# A nanobody against the helical face of a STAS domain

A methionine at the end of a helix offers its flexible, nonpolar side chain to anything that binds this face of the target, a STAS domain-containing protein from a Solirubrobacterales bacterium. The binder was a nanobody of 117 residues. All structures and binding effects described here came from computer modelling, and none was measured.

Target sequence: MALLMIEKSEMTFDLVESDGHSVTVTIRGELDMTNVDELSAAVAPHLDREPARLIVDVHDLRFADSSAIALWVQWATRVPDIELRDVPALLRRVVESMGLADTLKVA

Starting nanobody: DVQLVESGGGVVQPGGSLRLSCVASGYTGSFFLMGWYRQAPGKEREKVAHILFNGVTLYADSAKGRFTISRDESKNTVYLQMNSLRPEDTAAYYCRAITYNFIDEYWGQGTLVTVSS

Co-folded model of the target and the binder:
Amino acid sequence: MALLMIEKSEMTFDLVESDGHSVTVTIRGELDMTNVDELSAAVAPHLDREPARLIVDVHDLRFADSSAIALWVQWATRVPDIELRDVPALLRRVVESMGLADTLKVA
Amino acid sequence: DVQLVESGGGVVQPGGSLRLSCVASGYTGSFFLMGWYRQAPGKEREKVAHILFNGVTLYADSAKGRFTISRDESKNTVYLQMNSLRPEDTAAYYCRAITYNFIDEYWGQGTLVTVSS
Repeated sequence: MALLMIEKSEMTFDLVESDGHSVTVTIRGELDMTNVDELSAAVAPHLDREPARLIVDVHDLRFADSSAIALWVQWATRVPDIELRDVPALLRRVVESMGLADTLKVA
Repeated sequence: DVQLVESGGGVVQPGGSLRLSCVASGYTGSFFLMGWYRQAPGKEREKVAHILFNGVTLYADSAKGRFTISRDESKNTVYLQMNSLRPEDTAAYYCRAITYNFIDEYWGQGTLVTVSS
């Protein structure tokens, strides 16, 4: 029996903690259902430390699907202050049309 | 052919409760987001509550502590439990659903809630 192999999209990320209060996650490439769980698993321990602020920097993100948005909303329920930084215009419009712009604090 | 049908609206006294239901039919996939909006005559439509496919719920400030959104995935049904109702909650309440692919969204025709003595 051969399983259908689903090719993972290319995505890289960095995590930086600052002053014990803030976490910055920088995400590059294509974030989608093929790789969102990897990012979620990497960030979870940092959120368990209950930071006051989470910055999600997406200036180099080329693609995001609904699984990415759902992950970011889940993060927004975990921290008192979240910001999506440098959001591409198309992604901003999608978030706004869903009524999620105030939740994700899209600048 | 996808349809959202709301029910449970009516006339209730201040302090009362109502439970709204929204049943989706004609769609075999999962919705990314379902939610409730409301619009009073002459006013802009406003968000009340959302529930995402992963169970995360979000509320407008006006709804927090009084309203609860929930979902029965096996029936593609979303509910809004509204407690401690006030005259300013009087509005047409609309169900909204957005599919997983971001492209398709659906609205119900609305159910009227009137809070009046």

Residues are numbered sequentially along each chain, with no antibody numbering scheme. On the target, one helix carried Ser66, Ile69, Ala70, Val73, Gln74 and Thr77. Another carried Val94, Ser97 and Met98, and led into a loop containing Gly99, Leu100, Asp102 and Thr103. Each mutant was built on the current lead, the best design up to that point, and compared with it. All mutations were in the nanobody.

## The Met98 surface and the CDR2 flank

The first mutant was L33E/R96T/F102R. In CDR1, Leu33 had rested on the target's Leu100. In CDR3, Arg96 had hydrogen bonded to the backbone of the target's Ser97, while Phe102 covered its Asp65, Ser66, Ile69, Val94 and Met98. Predicted affinity was lower, and the starting design remained the lead. No reliable pose emerged, so the new contacts were unknown. Two charges had been placed against largely nonpolar surface, where shedding their water would probably be costly, and threonine was likely too short to keep the arginine's bond.

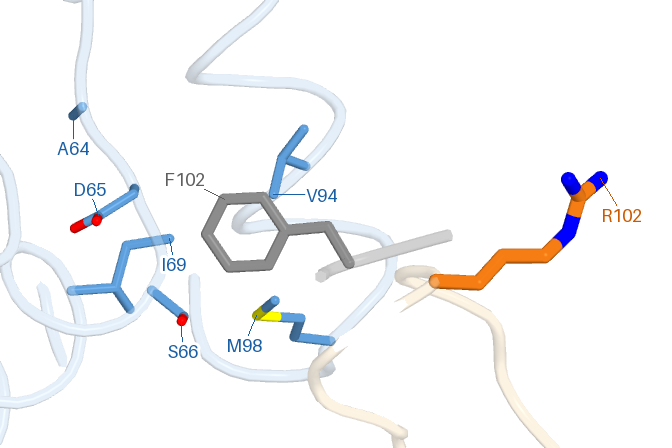
F102R laid onto the earlier pose near the target's Asp65, Ile69, Val94 and Met98, with the old side chain gray, the new one orange and target residues blue. Throughout, dashed lines are the polar contacts of just the one model drawn; the text counts only contacts that most of the models share.

H50M/V56Y changed CDR2, where His50 had lain against the target's Gly99 and Val56 against its Gln74. The pair was predicted to be harmful, and the model could not place the nanobody with confidence. Glycine lets a partner come close to the backbone, so the shape of histidine may have mattered there. Tyrosine may also have been too large for the valine's place.

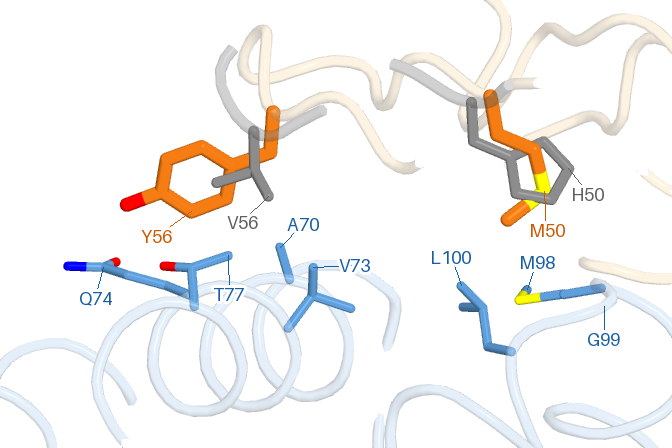
H50M and V56Y beside the target's Val73, Gln74, Thr77 and Gly99.

N54K/F102W replaced a CDR2 asparagine that only grazed the target's Ala70 and Gln74, along with the phenylalanine spanning Ser66, Ile69 and Met98. Predicted affinity rose, and this mutant became the current lead. Lys54 made no lasting contact, whereas Trp102 kept the phenylalanine's partners and added a hydrogen bond to the target's Ser66. Tryptophan combines a broad nonpolar face with an NH donor, which could suit a patch with a polar rim. Its share of the gain was not separated from the lysine's.

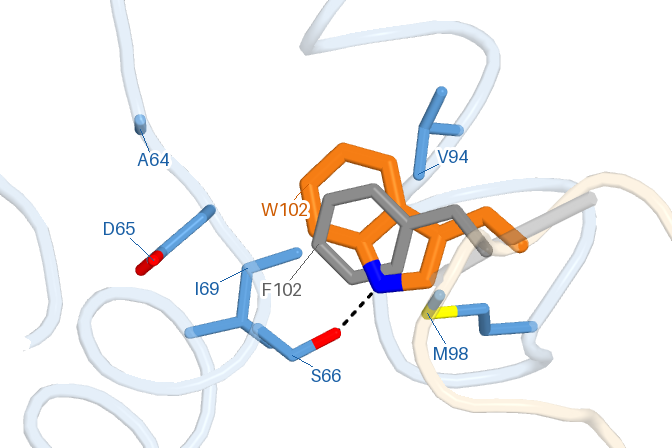
F102W among the target's Asp65, Ser66, Ile69, Val94 and Met98.

## CDR1 and CDR3 around Ser66 and Ile69

In F32D/L33F/R96Y, the CDR1 residue Phe32 gave up its seat on the target's Ser66, Ile69 and Met98. The Leu33 that touched Leu100 and the Arg96 that bonded to Ser97 were also replaced. The combination was predicted to be harmful, and the nanobody shifted on the target. Asp32 hydrogen bonded to the target's Ser66 but sat close to the like charge of Asp65. Phe33 lay on Ser66, Val94 and Met98, and Tyr96 hardly reached Ser97.

The shift also affected unmutated nanobody residues. The framework's Lys47 lost its salt bridge to the target's Asp102 and moved its backbone bond from Gly99 to Met98. His50 likewise slid from Gly99 to Met98, and Tyr37 gained a bond to the Ser97 backbone. The new hydrogen bonds apparently did not repay the charge repulsion, the lost salt bridge and the removal of Phe32's ring.

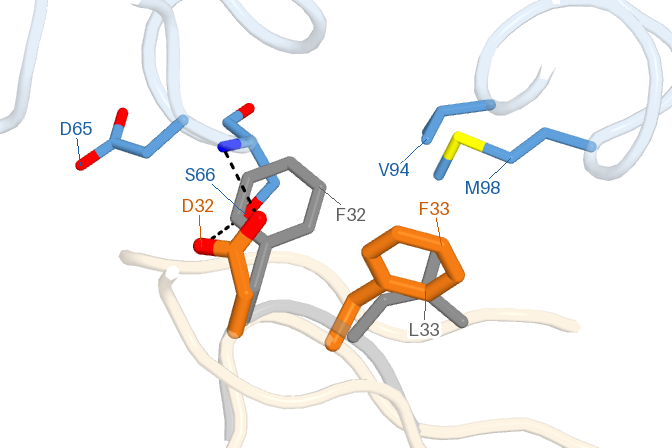
F32D and L33F near the target's Asp65, Ser66, Val94 and Met98, with the old binder laid onto the new pose.

F32L/Y100F/W102F altered aromatic residues that all met the target's Ser66. Phe32 had also touched Ile69 and Met98, Tyr100 of CDR3 had bonded to Ser66 through its backbone, and Trp102 had reached across to Val94. Predicted affinity was much lower, with no dependable pose. Phenylalanine at 102 had worked in the starting design, and a backbone bond need not depend on tyrosine's hydroxyl, so suspicion fell mostly on the smaller side chain at 32.

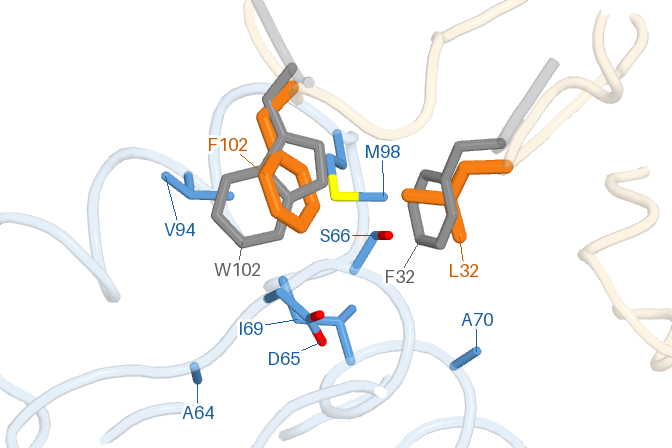
W102F and F32L beside the target's Ser66, Ile69, Ala70 and Met98.

F32L/F53I/W102F made the same mutations at the residues covering the target's Ile69 and Met98, this time also replacing CDR2's Phe53, which had leaned on Ala70. This set was predicted to be very harmful, and its binding mode was unresolved. The repeated loss suggested that leucine could not stand in for the flat ring of Phe32, although F32L was never tested apart from W102F.

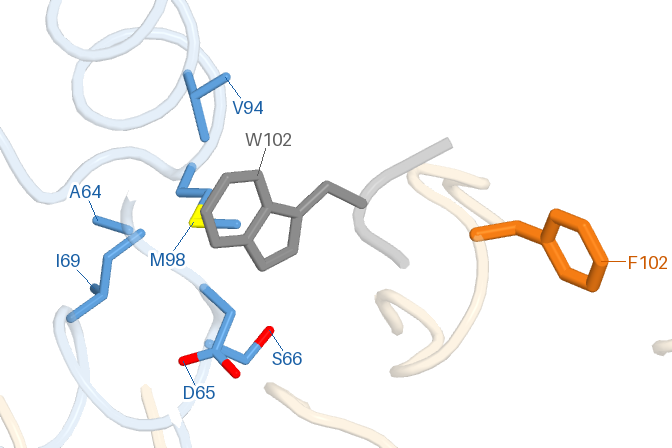
W102F laid onto the earlier pose by the target's Ser66, Ile69, Val94 and Met98.

## Along Ala70 and Val73, and across to Met98

L52H/F53E put polar side chains in CDR2, where Leu52 had packed against the target's Ala70 and Val73 and Phe53 against Ala70. Predicted affinity fell sharply, and no trustworthy complex was obtained. Alanine and valine side chains offer no hydrogen bonding partners, so histidine and glutamate would probably lose water there with little in return.

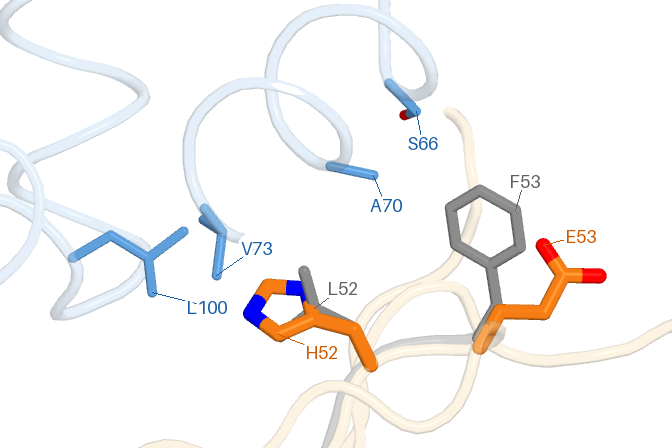
L52H and F53E laid onto the earlier pose near the target's Ala70 and Val73.

L52E/V56L again removed the leucine from the target's Ala70 and Val73. It also enlarged Val56, which in this lead only brushed Val73, Gln74 and Thr77. The result was a much lower predicted affinity and an uncertain placement. A carboxylate on a nonpolar stretch of helix seemed a likelier cause than the modest change at 56.

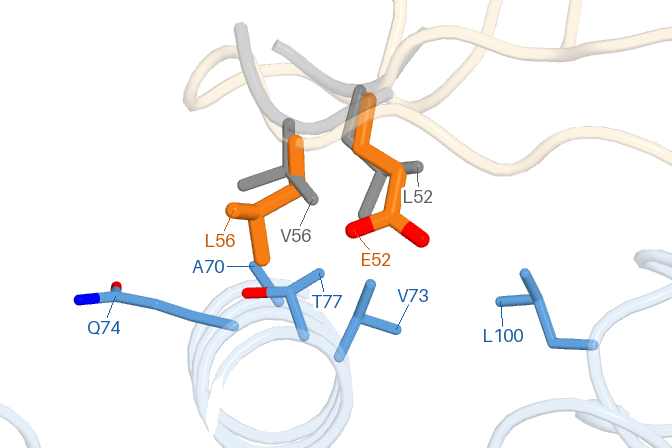
L52E and V56L laid onto the earlier pose along the target's Ala70, Val73, Gln74 and Thr77.

I98F/W102F changed CDR3 residues that both touched the target's Met98, with Trp102 also bonding to Ser66. Together the mutations were predicted to be harmful, and the pose could not be trusted. A rigid ring may have fitted against the methionine less well than isoleucine did, but giving up the tryptophan could also have explained the loss.

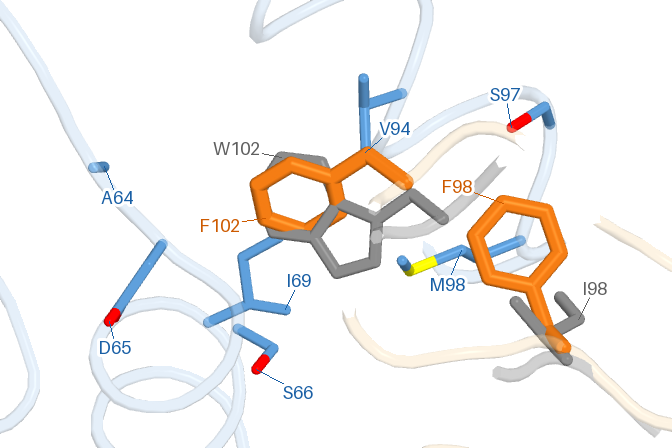
W102F and I98F around the target's Ile69, Val94, Ser97 and Met98.

L52I/F53S/R96G involved the leucine on the target's Ala70 and Val73, the phenylalanine on Ala70 and the arginine bonded to the Ser97 backbone. Predicted affinity dropped steeply, and the model settled on no clear arrangement. Glycine could not supply the arginine's side-chain bond, and isoleucine, which branches nearer the backbone than leucine, may have packed less well. The individual effects could not be told apart.

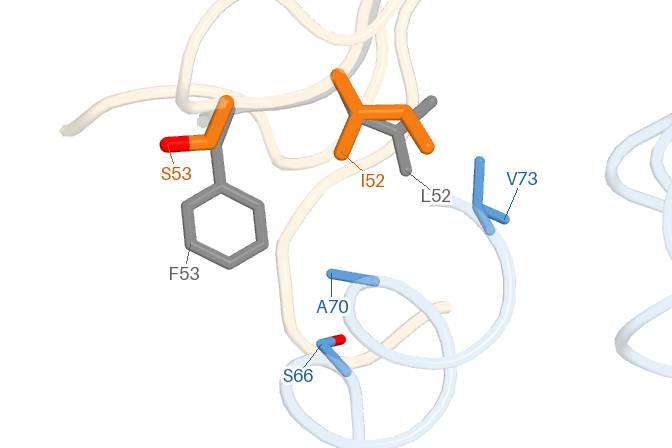
L52I and F53S laid onto the earlier pose beside the target's Ser66, Ala70 and Val73.

H50F/V56Y introduced aromatic rings in place of His50, which lay on the target's Gly99, and Val56, which lightly touched the helix around Gln74. This was predicted to be strongly harmful, again without a credible pose. Both mutants containing V56Y had also removed His50, so either crowding at 56 or loss of the polar ring at 50 could have been responsible.

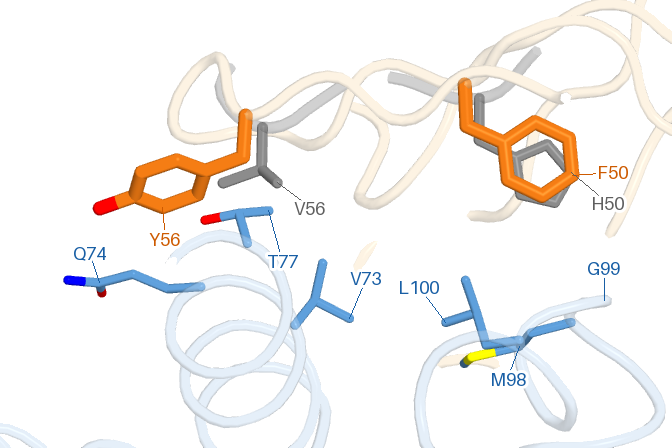
H50F and V56Y near the target's Val73, Gln74, Thr77 and Gly99.

## The rim at Ser66, Ala70 and Gln74

F53S/K54N/Y100S replaced Phe53 on the target's Ala70, Lys54 with no steady partner, and Tyr100, which both packed against Ser66 and bonded to it through its backbone. Predicted affinity was higher, making this the current lead. Ser53 scarcely touched Ala70, but the restored Asn54 now packed on it and hydrogen bonded to its backbone. Ser100 kept the backbone bond to Ser66. Elsewhere, Val56 settled on the target's Gln74 and Arg96 on its Met98, while Trp102 lost its bond to Ser66.

Asn54 had made no such bond in the starting design, so removing the neighboring ring may have let CDR2 approach more closely. The result also suggested that F53S had not been the main problem in L52I/F53S/R96G.

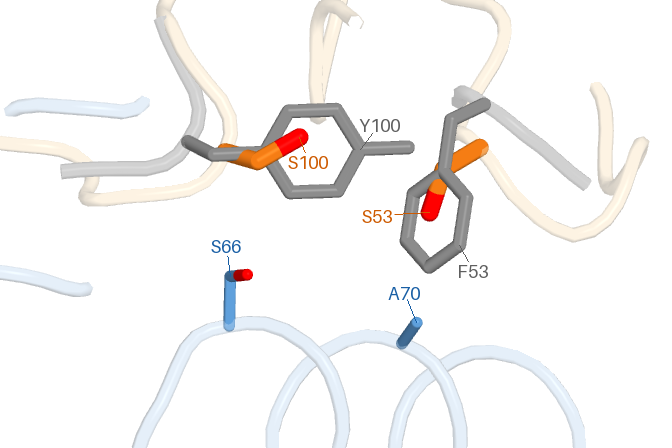
Y100S and F53S beside the target's Ser66 and Ala70.

L52E/V56S was built on this lead, in which Leu52 covered the target's Ala70 and Val73 and Val56 packed on Gln74. The pair was predicted to be very harmful and gave no reliable structure. Glutamate at 52 had now accompanied a large loss with either a bigger or a smaller residue at 56, which strengthened the inference that this position needed a nonpolar side chain.

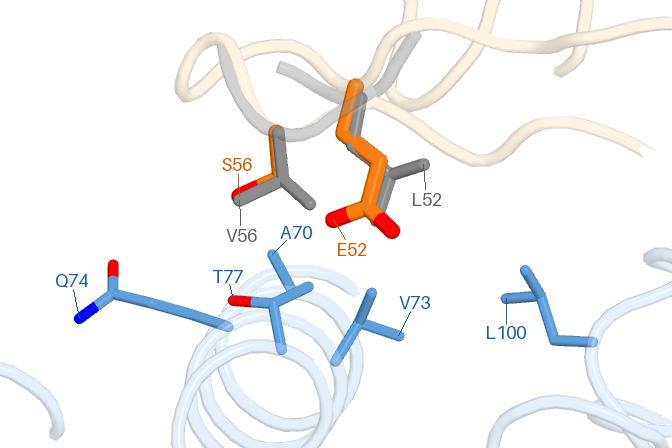
L52E and V56S laid onto the earlier pose by the target's Ala70, Val73 and Gln74.

S53I/V56A/W102F changed the serine skimming the target's Ala70, the valine on Gln74, and the tryptophan stretching from Ala64 to Met98. Predicted affinity was far lower. Ile53 still only grazed Ala70, Ala56 left Gln74 and barely reached Val73, and Phe102 kept all the tryptophan's partners except Ala64. Lost packing at 56 may have contributed, but these small differences did not explain so large a drop.

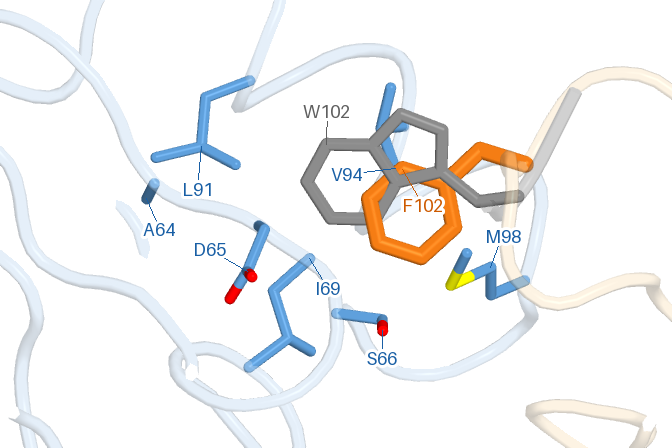
W102F among the target's Ala64, Ser66, Ile69, Val94 and Met98.

## The patch around Val94, Met98 and Leu100

L33K/I98K substituted lysines for Leu33, on the target's Leu100, and Ile98, on its Met98. A large fall in predicted affinity followed, and the nanobody had no well-defined position. Both charged tips would probably have faced nonpolar side chains. Mutants with either charge at 33 had now fared poorly, though always alongside other mutations.

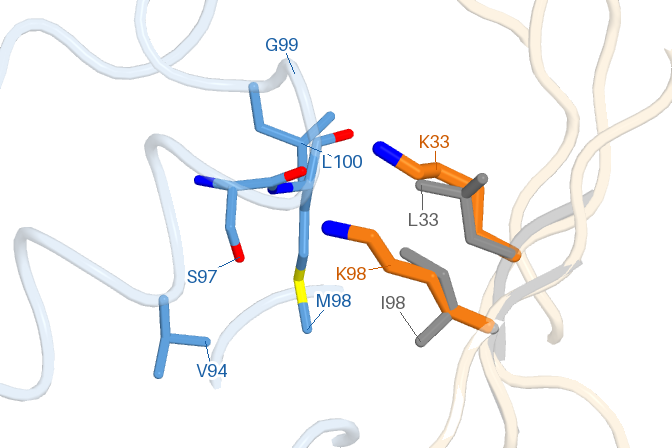
I98K and L33K laid onto the earlier pose near the target's Met98, Gly99 and Leu100.

W102L/E105D shrank the tryptophan that touched the target's Ala64, Asp65, Ser66, Ile69, Val94 and Met98, and shortened a CDR3 glutamate with no stable target contact. The pair was predicted to be helpful and became the current lead. Leu102 packed only on Ser66, and Asp105 stayed clear of the target, so the new contacts did not account for the gain. In this model the nanobody's Phe32 also reached Ala70 and Leu100, and Arg96 bonded to the backbones of both Ser97 and Met98. A smaller residue at 102 may have let them seat better, but an indirect effect of Asp105 was equally possible.

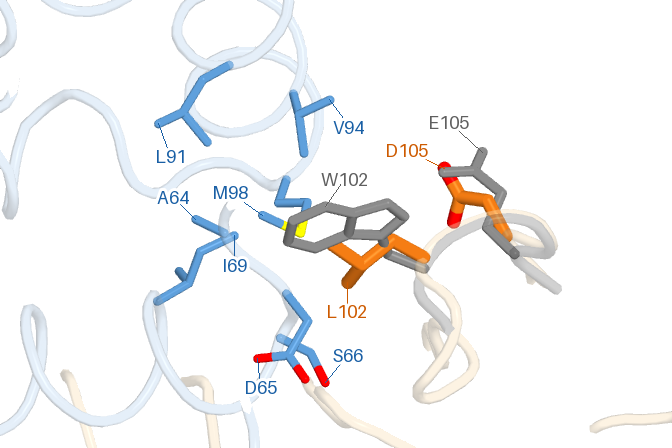
W102L and E105D, with the target's Ser66, Ile69, Val94 and Met98.

## The complex as a whole

That mutant was the best design overall, with a confidently modelled interface and a predicted affinity far higher than at the start. It carried F53S/Y100S/F102L/E105D, with position 54 back at its original asparagine.

Final nanobody: DVQLVESGGGVVQPGGSLRLSCVASGYTGSFFLMGWYRQAPGKEREKVAHILSNGVTLYADSAKGRFTISRDESKNTVYLQMNSLRPEDTAAYYCRAITSNLIDDYWGQGTLVTVSS

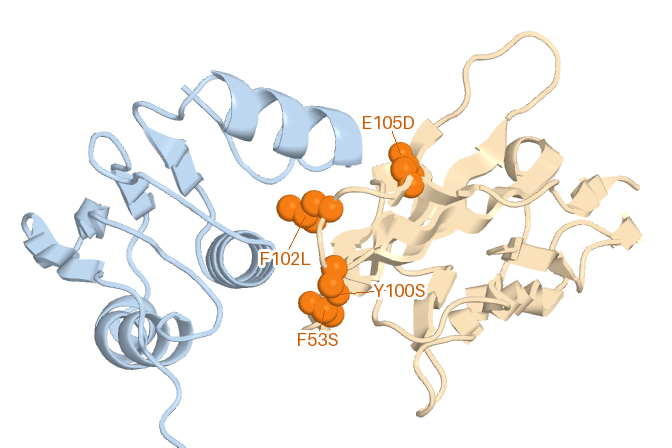
The whole final complex, with the target pale blue, the nanobody pale orange and the side chains that differ from the start shown as orange spheres.

Because mutations always came in groups, the preferences at single positions remained inferences. The predictions favored a nonpolar center, with the nanobody's aromatic Phe32 over the target's Ile69, Met98 and Leu100, Ile98 against Met98, and Leu52 and Leu58 on Val73. Val56 suited the spot by the target's Gln74, and His50 the close approach to Gly99.

Around that center, they favored polar groups with definite partners: the nanobody's Lys47 with the target's Asp102 and Gly99 backbone, Arg96 with the backbone of Ser97 and Met98, and Asn54 with the backbone of Ala70. Serine sufficed at 53 and at 100, where the bond to Ser66 came from the main chain, and leucine sufficed at 102 despite its smaller footprint.

The predictions disfavored designs that put charge at nanobody positions 33, 52 or 98, an acid near the target's Asp65, or a bulky ring at 56, as well as those that gave up Phe32 or Arg96.